# Tuning an antibody against limonene-1,2-epoxide hydrolase

A tryptophan offers its broad ring at the end of a strand in limonene-1,2-epoxide hydrolase from Mycolicibacterium vulneris. Around it lie more aromatic residues, a pair of aspartates and a helix bearing positive charges. Our binder is an antibody Fv facing this site. All structures, and every verdict on binding, come from computation rather than experiment.

Target sequence: MSVEQTVLAMWKAVSERDWDTAHTFYAEDCVFIDVPVGSANAARGPDDIVRKLRISLDPLAAYVNHPGLILTNGSVAIFEHSETWTWLPGQSTVMHFVSVHKVLDGKITFWKDYWDMGG

Starting Fv: VH: EVKLQQSGAELARPGTSVKLSCKASGYDFTVLPMQWIKQRPGQGLEWIGAVDPKNGETRFSQKFKGKATLTADKSSSTAYMQLSSLSSEDSAVYFCARTEYQRFMYFTGPMDYWGQGTSVTVSA VL: DIVMTQSQKFMSTSIGDRVSITCKASQNVGKWLAWYQQKPGQSPKLLIYSASVRETGVPDRFIGSESGTDFTLTISNMQSEDLADYFCQQYIRLPLAFGAGTKLELK

Predicted structure:
């Protein structure tokens, strides 16, 4: 799979909250950094990444990822997208993210999300 | 390992103040809010409020506004709660607890690590 | 404000029993609910988050479930170390709120 195909497939698994499939995309040394909490609170490896995603996403009534632009150069992908988080019926928030990924040997080795807490 | 070490028991007179501490180790103190919880003997858990150590912002239960002051010292990785104008109703065990990170849930979340509790006794 | 109600303050049980502790939210909290265990003289310990997900290291005999605003913590095959106070807590919005607790006792 290409770098682009790997990233999009991983995000499809996350969007479906298919955690078994999502787990298969992360390298053992994969680092996930959420910019507001920084690298000190990074998730590391497939088990930790899936656990941290689940804490935020499993309780949602609905979760929809809206793919935007994806650009690749070598092993690096930059992916603009947004998400609709439905907390309760009729109560939704839309977020806009840029994700930076590295992909080696069909596995994601780096994941950093840039988003604005201002809303 | 994550650890929250709370200060020792307090014996105080009515009308005075006490300041409790909660020292964090094993994680970056600045990235997660610290919660404070009251438990009177034989009673349930009561949320007091929380502090964001990064910027000093606070949130309080309405009942504790004016009673509790929450602060955080980044250099010592220590959160503080001051209780003012003490009365017998303030006699309790007080816990600090770390908020587990959840995206977009500022100040809310499950509390994955708790301090050992500090007993405050206000003598009549 | 959201009120969490644990209608039974005490429950008598025996080792090996299946025990269910209930908690009701006054408003819809979705799955944004945690369960805590507190043994005498100890601080609370997180058991369940997201209504049904066990925290790391929690035995699989602890089962969280929900239906609407009704939440249940079930302990299958109750063990002596499970004798404790149990609290539910909503975390969808501030102010955070706990149930009053349910104490498990031996018959």
């Amino acid at each position: 799979m290409s770098v682009e195909q790997t990233v999009l497939a991983m995000w499809k698994a996350v969007s479906e909250r298919d955690w078994d499939t999502a787990h298969t995309f992360y390298a053992e040394d994969c680092v996930f950094i959420d910019v507001p909490v920084g690298s000190a609170n990074a998730a590391r490896g497939p088990d930790d990444i899936v656990r941290k995603l689940r804490i935020s996403l499993d309780p949602l009534a609905a979760y929809v990822n809206h793919p935007g632009l994806i650009l690749t150069n070598g092993s690096v992908a930059i992916f603009e997208h947004s998400e609709t988080w439905t907390w309760l019926p009729g109560q939704s928030t839309v977020m806009h993210f840029v994700s930076v990924h590295k992909v080696l040997d069909g596995k994601i080795t780096f994941w950093k999300d840039y988003w604005d807490m201002g809303g | 390992e994550v650890k929250l070490q709370q200060s020792g028991a307090e014996l105080a007179r009515p009308g005075t103040s006490v300041k409790l501490s909660c020292k964090a180790s094993g994680y970056d103190f600045t990235v997660l809010p610290m919660q404070w919880i009251k438990q009177r003997p034989g009673q349930g858990l009561e949320w007091i409020g929380a502090v964001d150590p990064k910027n000093g912002e606070t949130r309080f239960s309405q009942k504790f506004k004016g009673k509790a002051t929450l602060t955080a010292d980044k250099s010592s990785s220590t959160a503080y709660m001051q209780l003012s104008s003490l009365s017998s109703e303030d006699s309790a065990v007080y816990f600090c607890a770390r908020t587990e990170y959840q995206r977009f849930m500022y100040f809310t979340g499950p509390m994955d690590y708790w301090g050992q509790g500090t007993s405050v006794t206000v003598s009549a | 404000d959201i009120v969490m109600t644990q209608s039974q303050k005490f429950m008598s049980t025996s080792i090996g029993d299946r025990v269910s502790i209930t908690c009701k939210a006054s408003q819809n909290v979705g799955k944004w609910l945690a369960w805590y265990q507190q043994k005498p003289g100890q601080s609370p310990k997180l058991l369940i988050y997201s209504a049904s997900v066990r925290e790391t290291g929690v035995p699989d005999r602890f089962i969280g479930s929900e239906s609407g605003t009704d939440f249940t913590l079930t302990i299958s095959n109750m063990q002596s170390e499970d004798l404790a106070d149990y609290f539910c807590q909503q975390y969808i919005r501030l102010p955070l709120a706990f149930g009053a607790g349910t104490k498990l006792e031996l018959k």

Numbering runs sequentially along each chain. Antibody residues are marked heavy or light, and unmarked residues belong to the target. Each variant is built on and compared with the current lead, initially the starting Fv.

## Heavy L32I, heavy F104W and light N28V

What does a larger CDR-H3 ring do alongside two CDR1 substitutions? Predicted affinity is about unchanged, so the starting Fv stays. Heavy F104 lies against W85, W87, M95 and W115, whereas tryptophan keeps W87 and M95 and trades the others for T93. The extra bulk seems to shift the fit without improving it. Heavy 32 and light 28 remain peripheral.

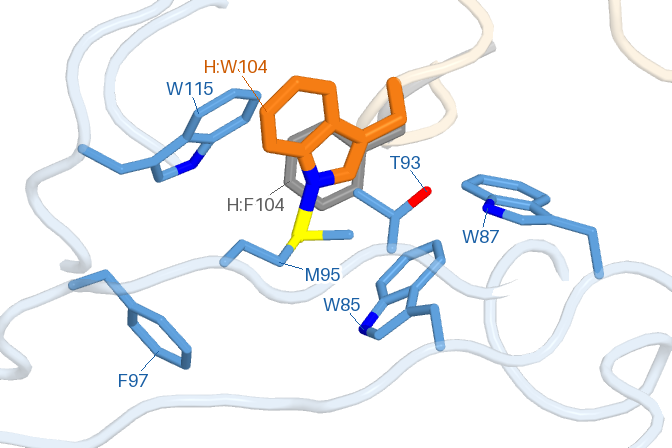
Heavy F104W near W85, W87, M95 and W115, with the old side chain gray, the new one orange and target residues blue. Each close-up shows one of several predicted models, with close polar atoms joined by dashes; the text counts only contacts that most of the models share.

## Heavy R103F and light W32V

How do phenylalanine in CDR-H3 and valine in CDR-L1 fare together? The variant ranks far lower and is dropped. Heavy R103 forms salt bridges with D34 and D113, which an uncharged ring cannot replace. Light W32 covers P59, L60 and W87, while valine reaches only W87. Either loss could be responsible.

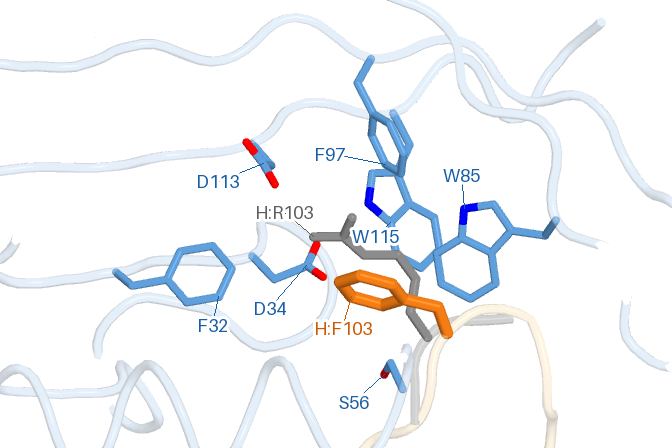
Heavy R103F beside D34, W85, D113 and W115.

## Light N28R

Does a positive charge here in CDR-L1 matter? The ranking holds steady, and the current lead stays. Asparagine only grazes L88 and P89, and arginine only L88, suggesting that the position is too remote to contribute much.

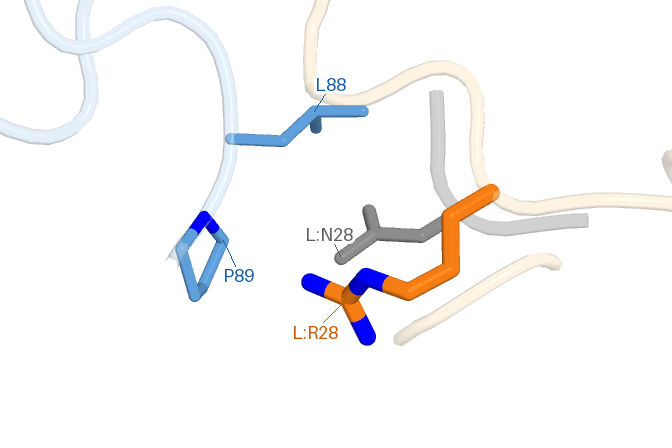
Light N28R near L88 and P89.

## Heavy F104P and light K31T

What follows from smaller side chains in CDR-H3 and CDR-L1? Predicted affinity decreases, and neither is kept. Proline retains W85, W87 and M95 but loses W115, and it also constrains the loop. Light 31 goes from resting against P59 to hydrogen bonding with its backbone. Losing the aromatic ring is a plausible cause, though untested alone.

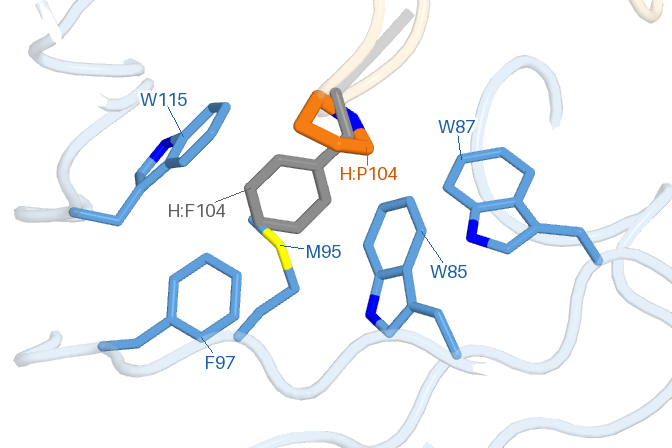
Heavy F104P among W85, W87, M95 and W115.

## Heavy V31Y, heavy R103L and light K31L

How does this more hydrophobic trio compare? It is predicted to bind worse and is set aside. Tyrosine in CDR-H1 keeps V37 and N41 and adds a hydrogen bond to K52, while light L31 still meets P59. Heavy L103, however, gives up the salt bridges and W115, the likeliest cost.

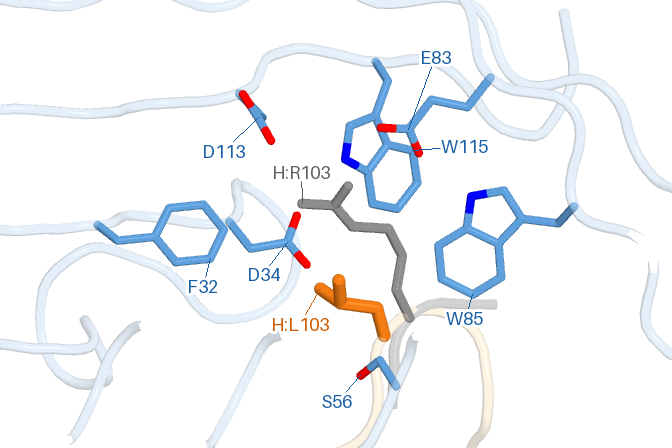
Heavy R103L near D34, S56, W85 and D113.

## Light Y49W

What happens with tryptophan in the framework just before CDR-L2? Predicted affinity increases, and this variant becomes the current lead. Tyrosine touches I55, while tryptophan spans both R54 and I55. Its wider ring probably covers more of the helix, and aromatic faces pair well with arginine.

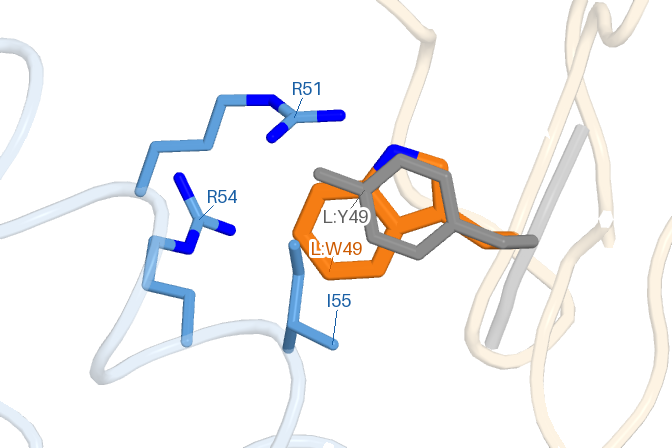
Light Y49W beside R51, R54 and I55.

## Heavy V31P and light R93H

What of proline in CDR-H1 with histidine in CDR-L3? The pair is predicted to stabilize the complex, and both are carried forward. In the current lead heavy V31 meets N41; proline instead sits against V37, a nonpolar partner. Heavy D28 gains a backbone hydrogen bond to N41, and heavy Y101 reaches W115. Light 93 stays marginal, near L88. A better seated CDR-H1 may explain the gain, but neither substitution is isolated.

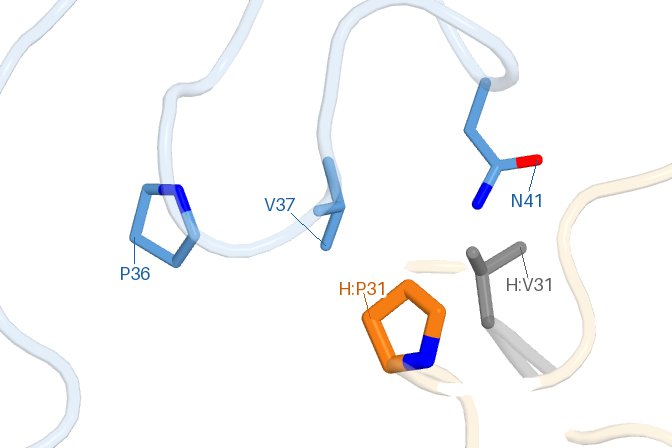
Heavy V31P near P36, V37 and N41.

## Light W49Y

What if tyrosine returns in this new setting? The variant ranks lower, so tryptophan stays. Tyrosine holds I55 but not R54, and light V53 loses R54 too. Heavy Y101 and heavy R103 also slip off W115. This reversal supports the value of the wider ring.

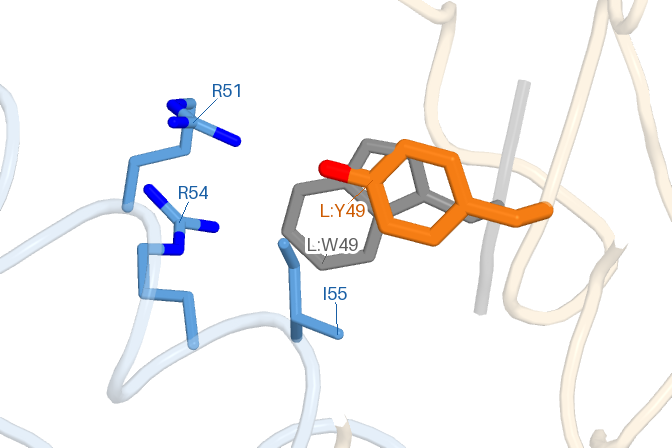
Light W49Y beside R51, R54 and I55.

## Heavy R103F and light N28R

How do these earlier substitutions behave as a pair? They are predicted to destabilize the complex and are discarded. Phenylalanine fits against F32, W85 and W115 but forfeits the salt bridges to D34 and D113. Light R28 remains at the fringe and made no difference alone, which points to heavy 103.

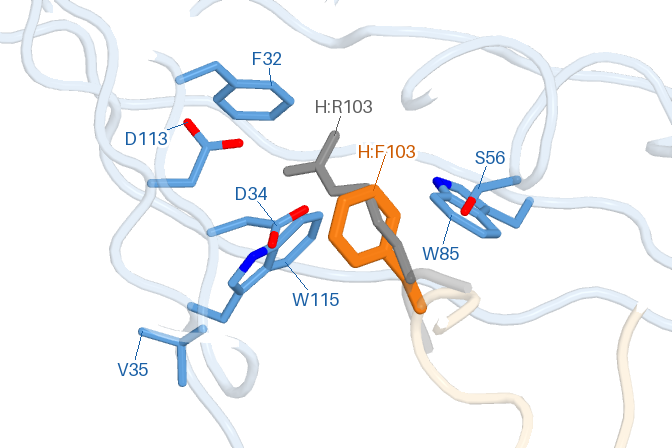
Heavy R103F among F32, D34, W85, D113 and W115.

## Heavy P31L, light S50T and light V53A

What comes of changing CDR-H1 and CDR-L2 together? Predicted affinity decreases, leaving the current lead in place. Leucine still touches V37 and threonine still touches P59, but alanine loses valine's contact with R54 and merely brushes I55. Heavy D28 also lets go of A40 and N41. Either loop could account for the decline.

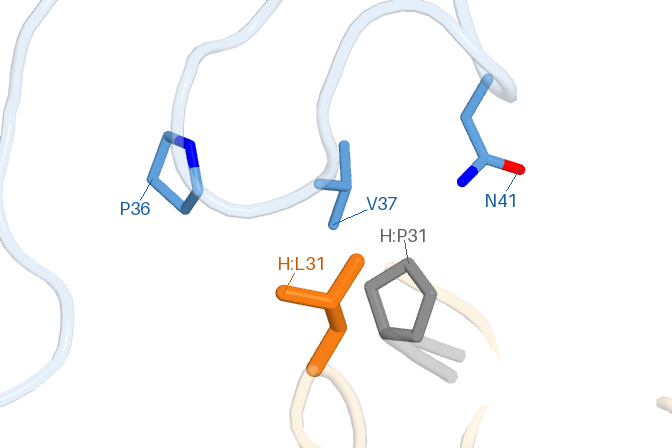
Heavy P31L near P36, V37 and N41.

## Heavy R103K

How does lysine compare with arginine? It ranks about level, and arginine is retained. Lysine keeps the D34 salt bridge and the contacts with W85 and W115, but loses the D113 bridge and the backbone hydrogen bond to S56. Given the uncharged variants, a positive charge near D34 appears to matter more than arginine's exact shape.

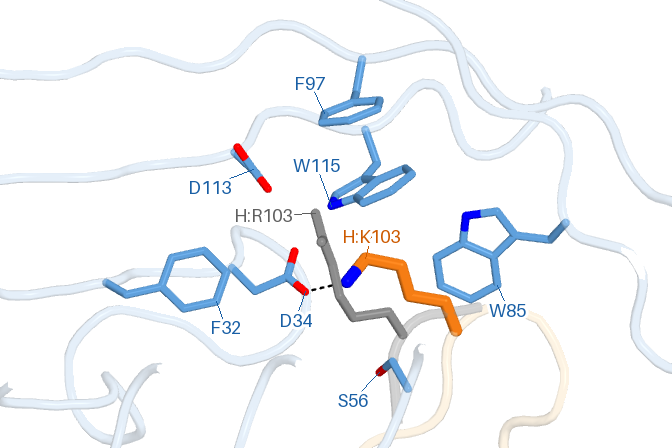
Heavy R103K near D34, S56, W85, D113 and W115.

## Heavy Q102M, heavy P110L and light W32Y

What do two CDR-H3 substitutions and a smaller CDR-L1 ring bring? The variant is predicted to bind better and becomes the current lead. Methionine, like glutamine, lies against I55, and leucine just reaches that residue where proline made no steady contact. Light Y32 keeps P59 and W87 but loses L60 and a hydrogen bond to the W87 backbone. More hydrophobic surroundings for I55 may help, though the contacts do not clearly explain the gain.

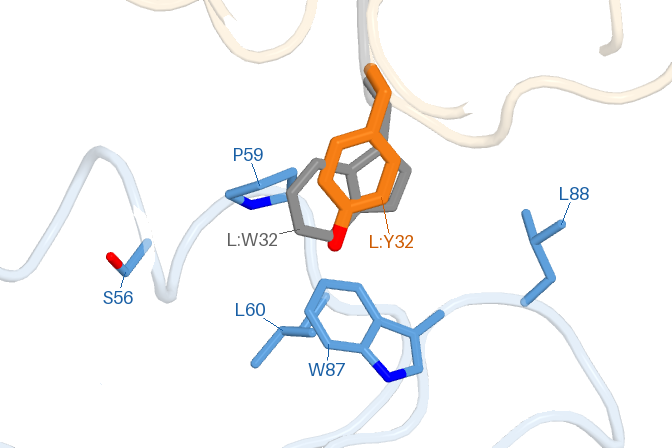
Light W32Y beside P59, L60 and W87.

## Light W49L

How does an aliphatic side chain do at this framework position? It ranks lower and is not adopted. Like tyrosine, leucine meets I55 without reaching R54. Heavy E100 also loses I55 and a salt bridge to K52, and light S50 loses P59. Breadth seems to count here, beyond hydrophobicity.

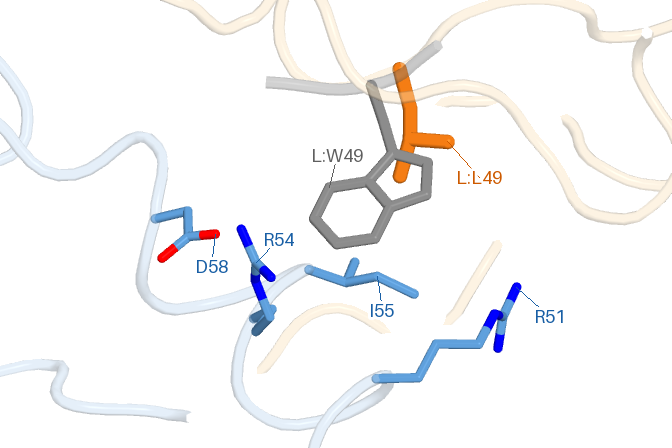
Light W49L near R54, I55 and D58.

## Light V29A, light T56K and light H93Y

What about a substitution in each light CDR? Predicted affinity barely moves, and none is kept. Tyrosine engages L88 more fully than histidine and hydrogen bonds to Q91. Light 29 still skims L88, while light 56 loses its faint contact with R51. New contacts at the rim need not bring a net gain.

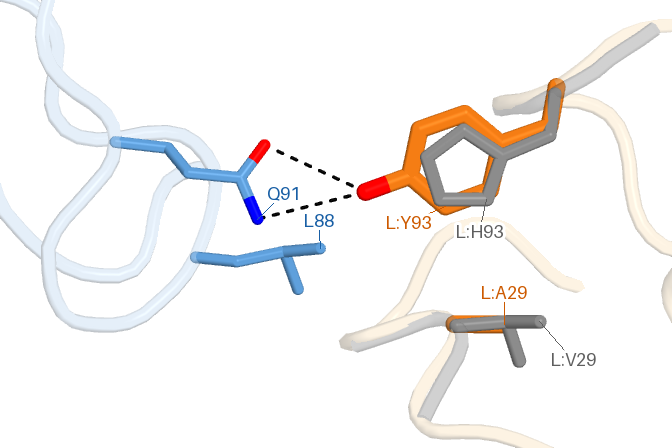
Light H93Y and light V29A near L88 and Q91.

## Heavy Y101F and light Y32R

What happens when tyrosines in CDR-H3 and CDR-L1 are both replaced? The complex is predicted to be less stable, so both tyrosines stay. Phenylalanine keeps D34 and V37 and adds W115, but lacks the hydroxyl that bonds to D34. Arginine still meets P59 and W87, though without an aromatic ring. The two effects cannot be separated.

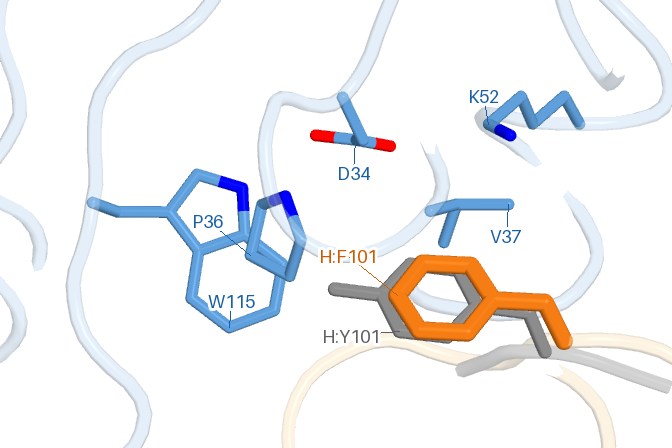
Heavy Y101F near D34, V37 and W115.

## Light Y32N

How does asparagine alone fare at this CDR-L1 position? Predicted affinity decreases sharply, and tyrosine remains. The short polar side chain loses W87 and scarcely reaches P59. This suggests that these nonpolar rings need a broad partner, consistent with the lower ranking of the valine and arginine variants.

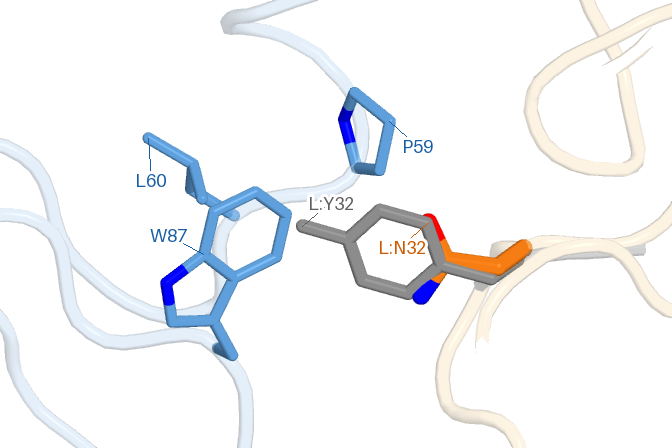
Light Y32N near P59, L60 and W87.

## The resulting design

The best design carries heavy V31P, Q102M and P110L with light W32Y, Y49W and R93H. It ranks far higher than the start, and its interface is predicted with confidence.

Its sequence: VH: EVKLQQSGAELARPGTSVKLSCKASGYDFTPLPMQWIKQRPGQGLEWIGAVDPKNGETRFSQKFKGKATLTADKSSSTAYMQLSSLSSEDSAVYFCARTEYMRFMYFTGLMDYWGQGTSVTVSA VL: DIVMTQSQKFMSTSIGDRVSITCKASQNVGKYLAWYQQKPGQSPKLLIWSASVRETGVPDRFIGSESGTDFTLTISNMQSEDLADYFCQQYIHLPLAFGAGTKLELK

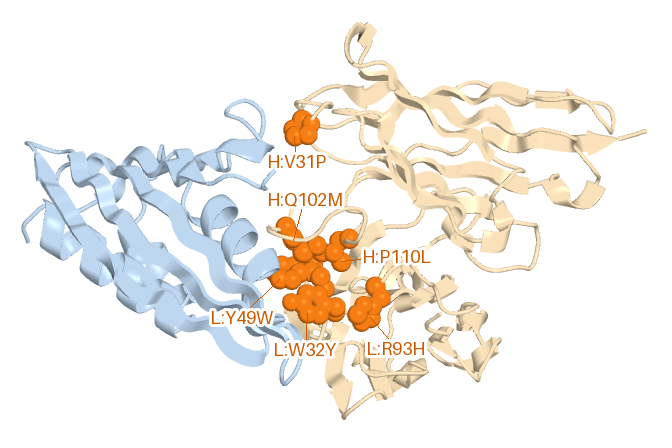
The whole final complex, with the target pale blue, the binder pale orange and side chains that differ from the start as orange spheres.

## What this target wants from a binder

The predictions favor a positive charge at heavy 103, either arginine or lysine, facing D34 and D113. Next to it they favor an aromatic at heavy 104 against W85, W87 and M95. Heavy Y101 adds a hydrogen bond to D34, although its worth is not isolated.

On the light chain, they favor tyrosine or tryptophan at light 32 across P59 and W87, and tryptophan at light 49 across R54 and I55. In the best model, heavy E100 and light E55 offer negative charges to R51. Heavy P31 against V37 and heavy M102 against I55 supply nonpolar surface, but each arrives with other substitutions.

The predictions disfavor uncharged residues at heavy 103, nonaromatic residues at light 32, smaller side chains at light 49 and, less certainly, proline at heavy 104. They show little to gain from further changes around L88.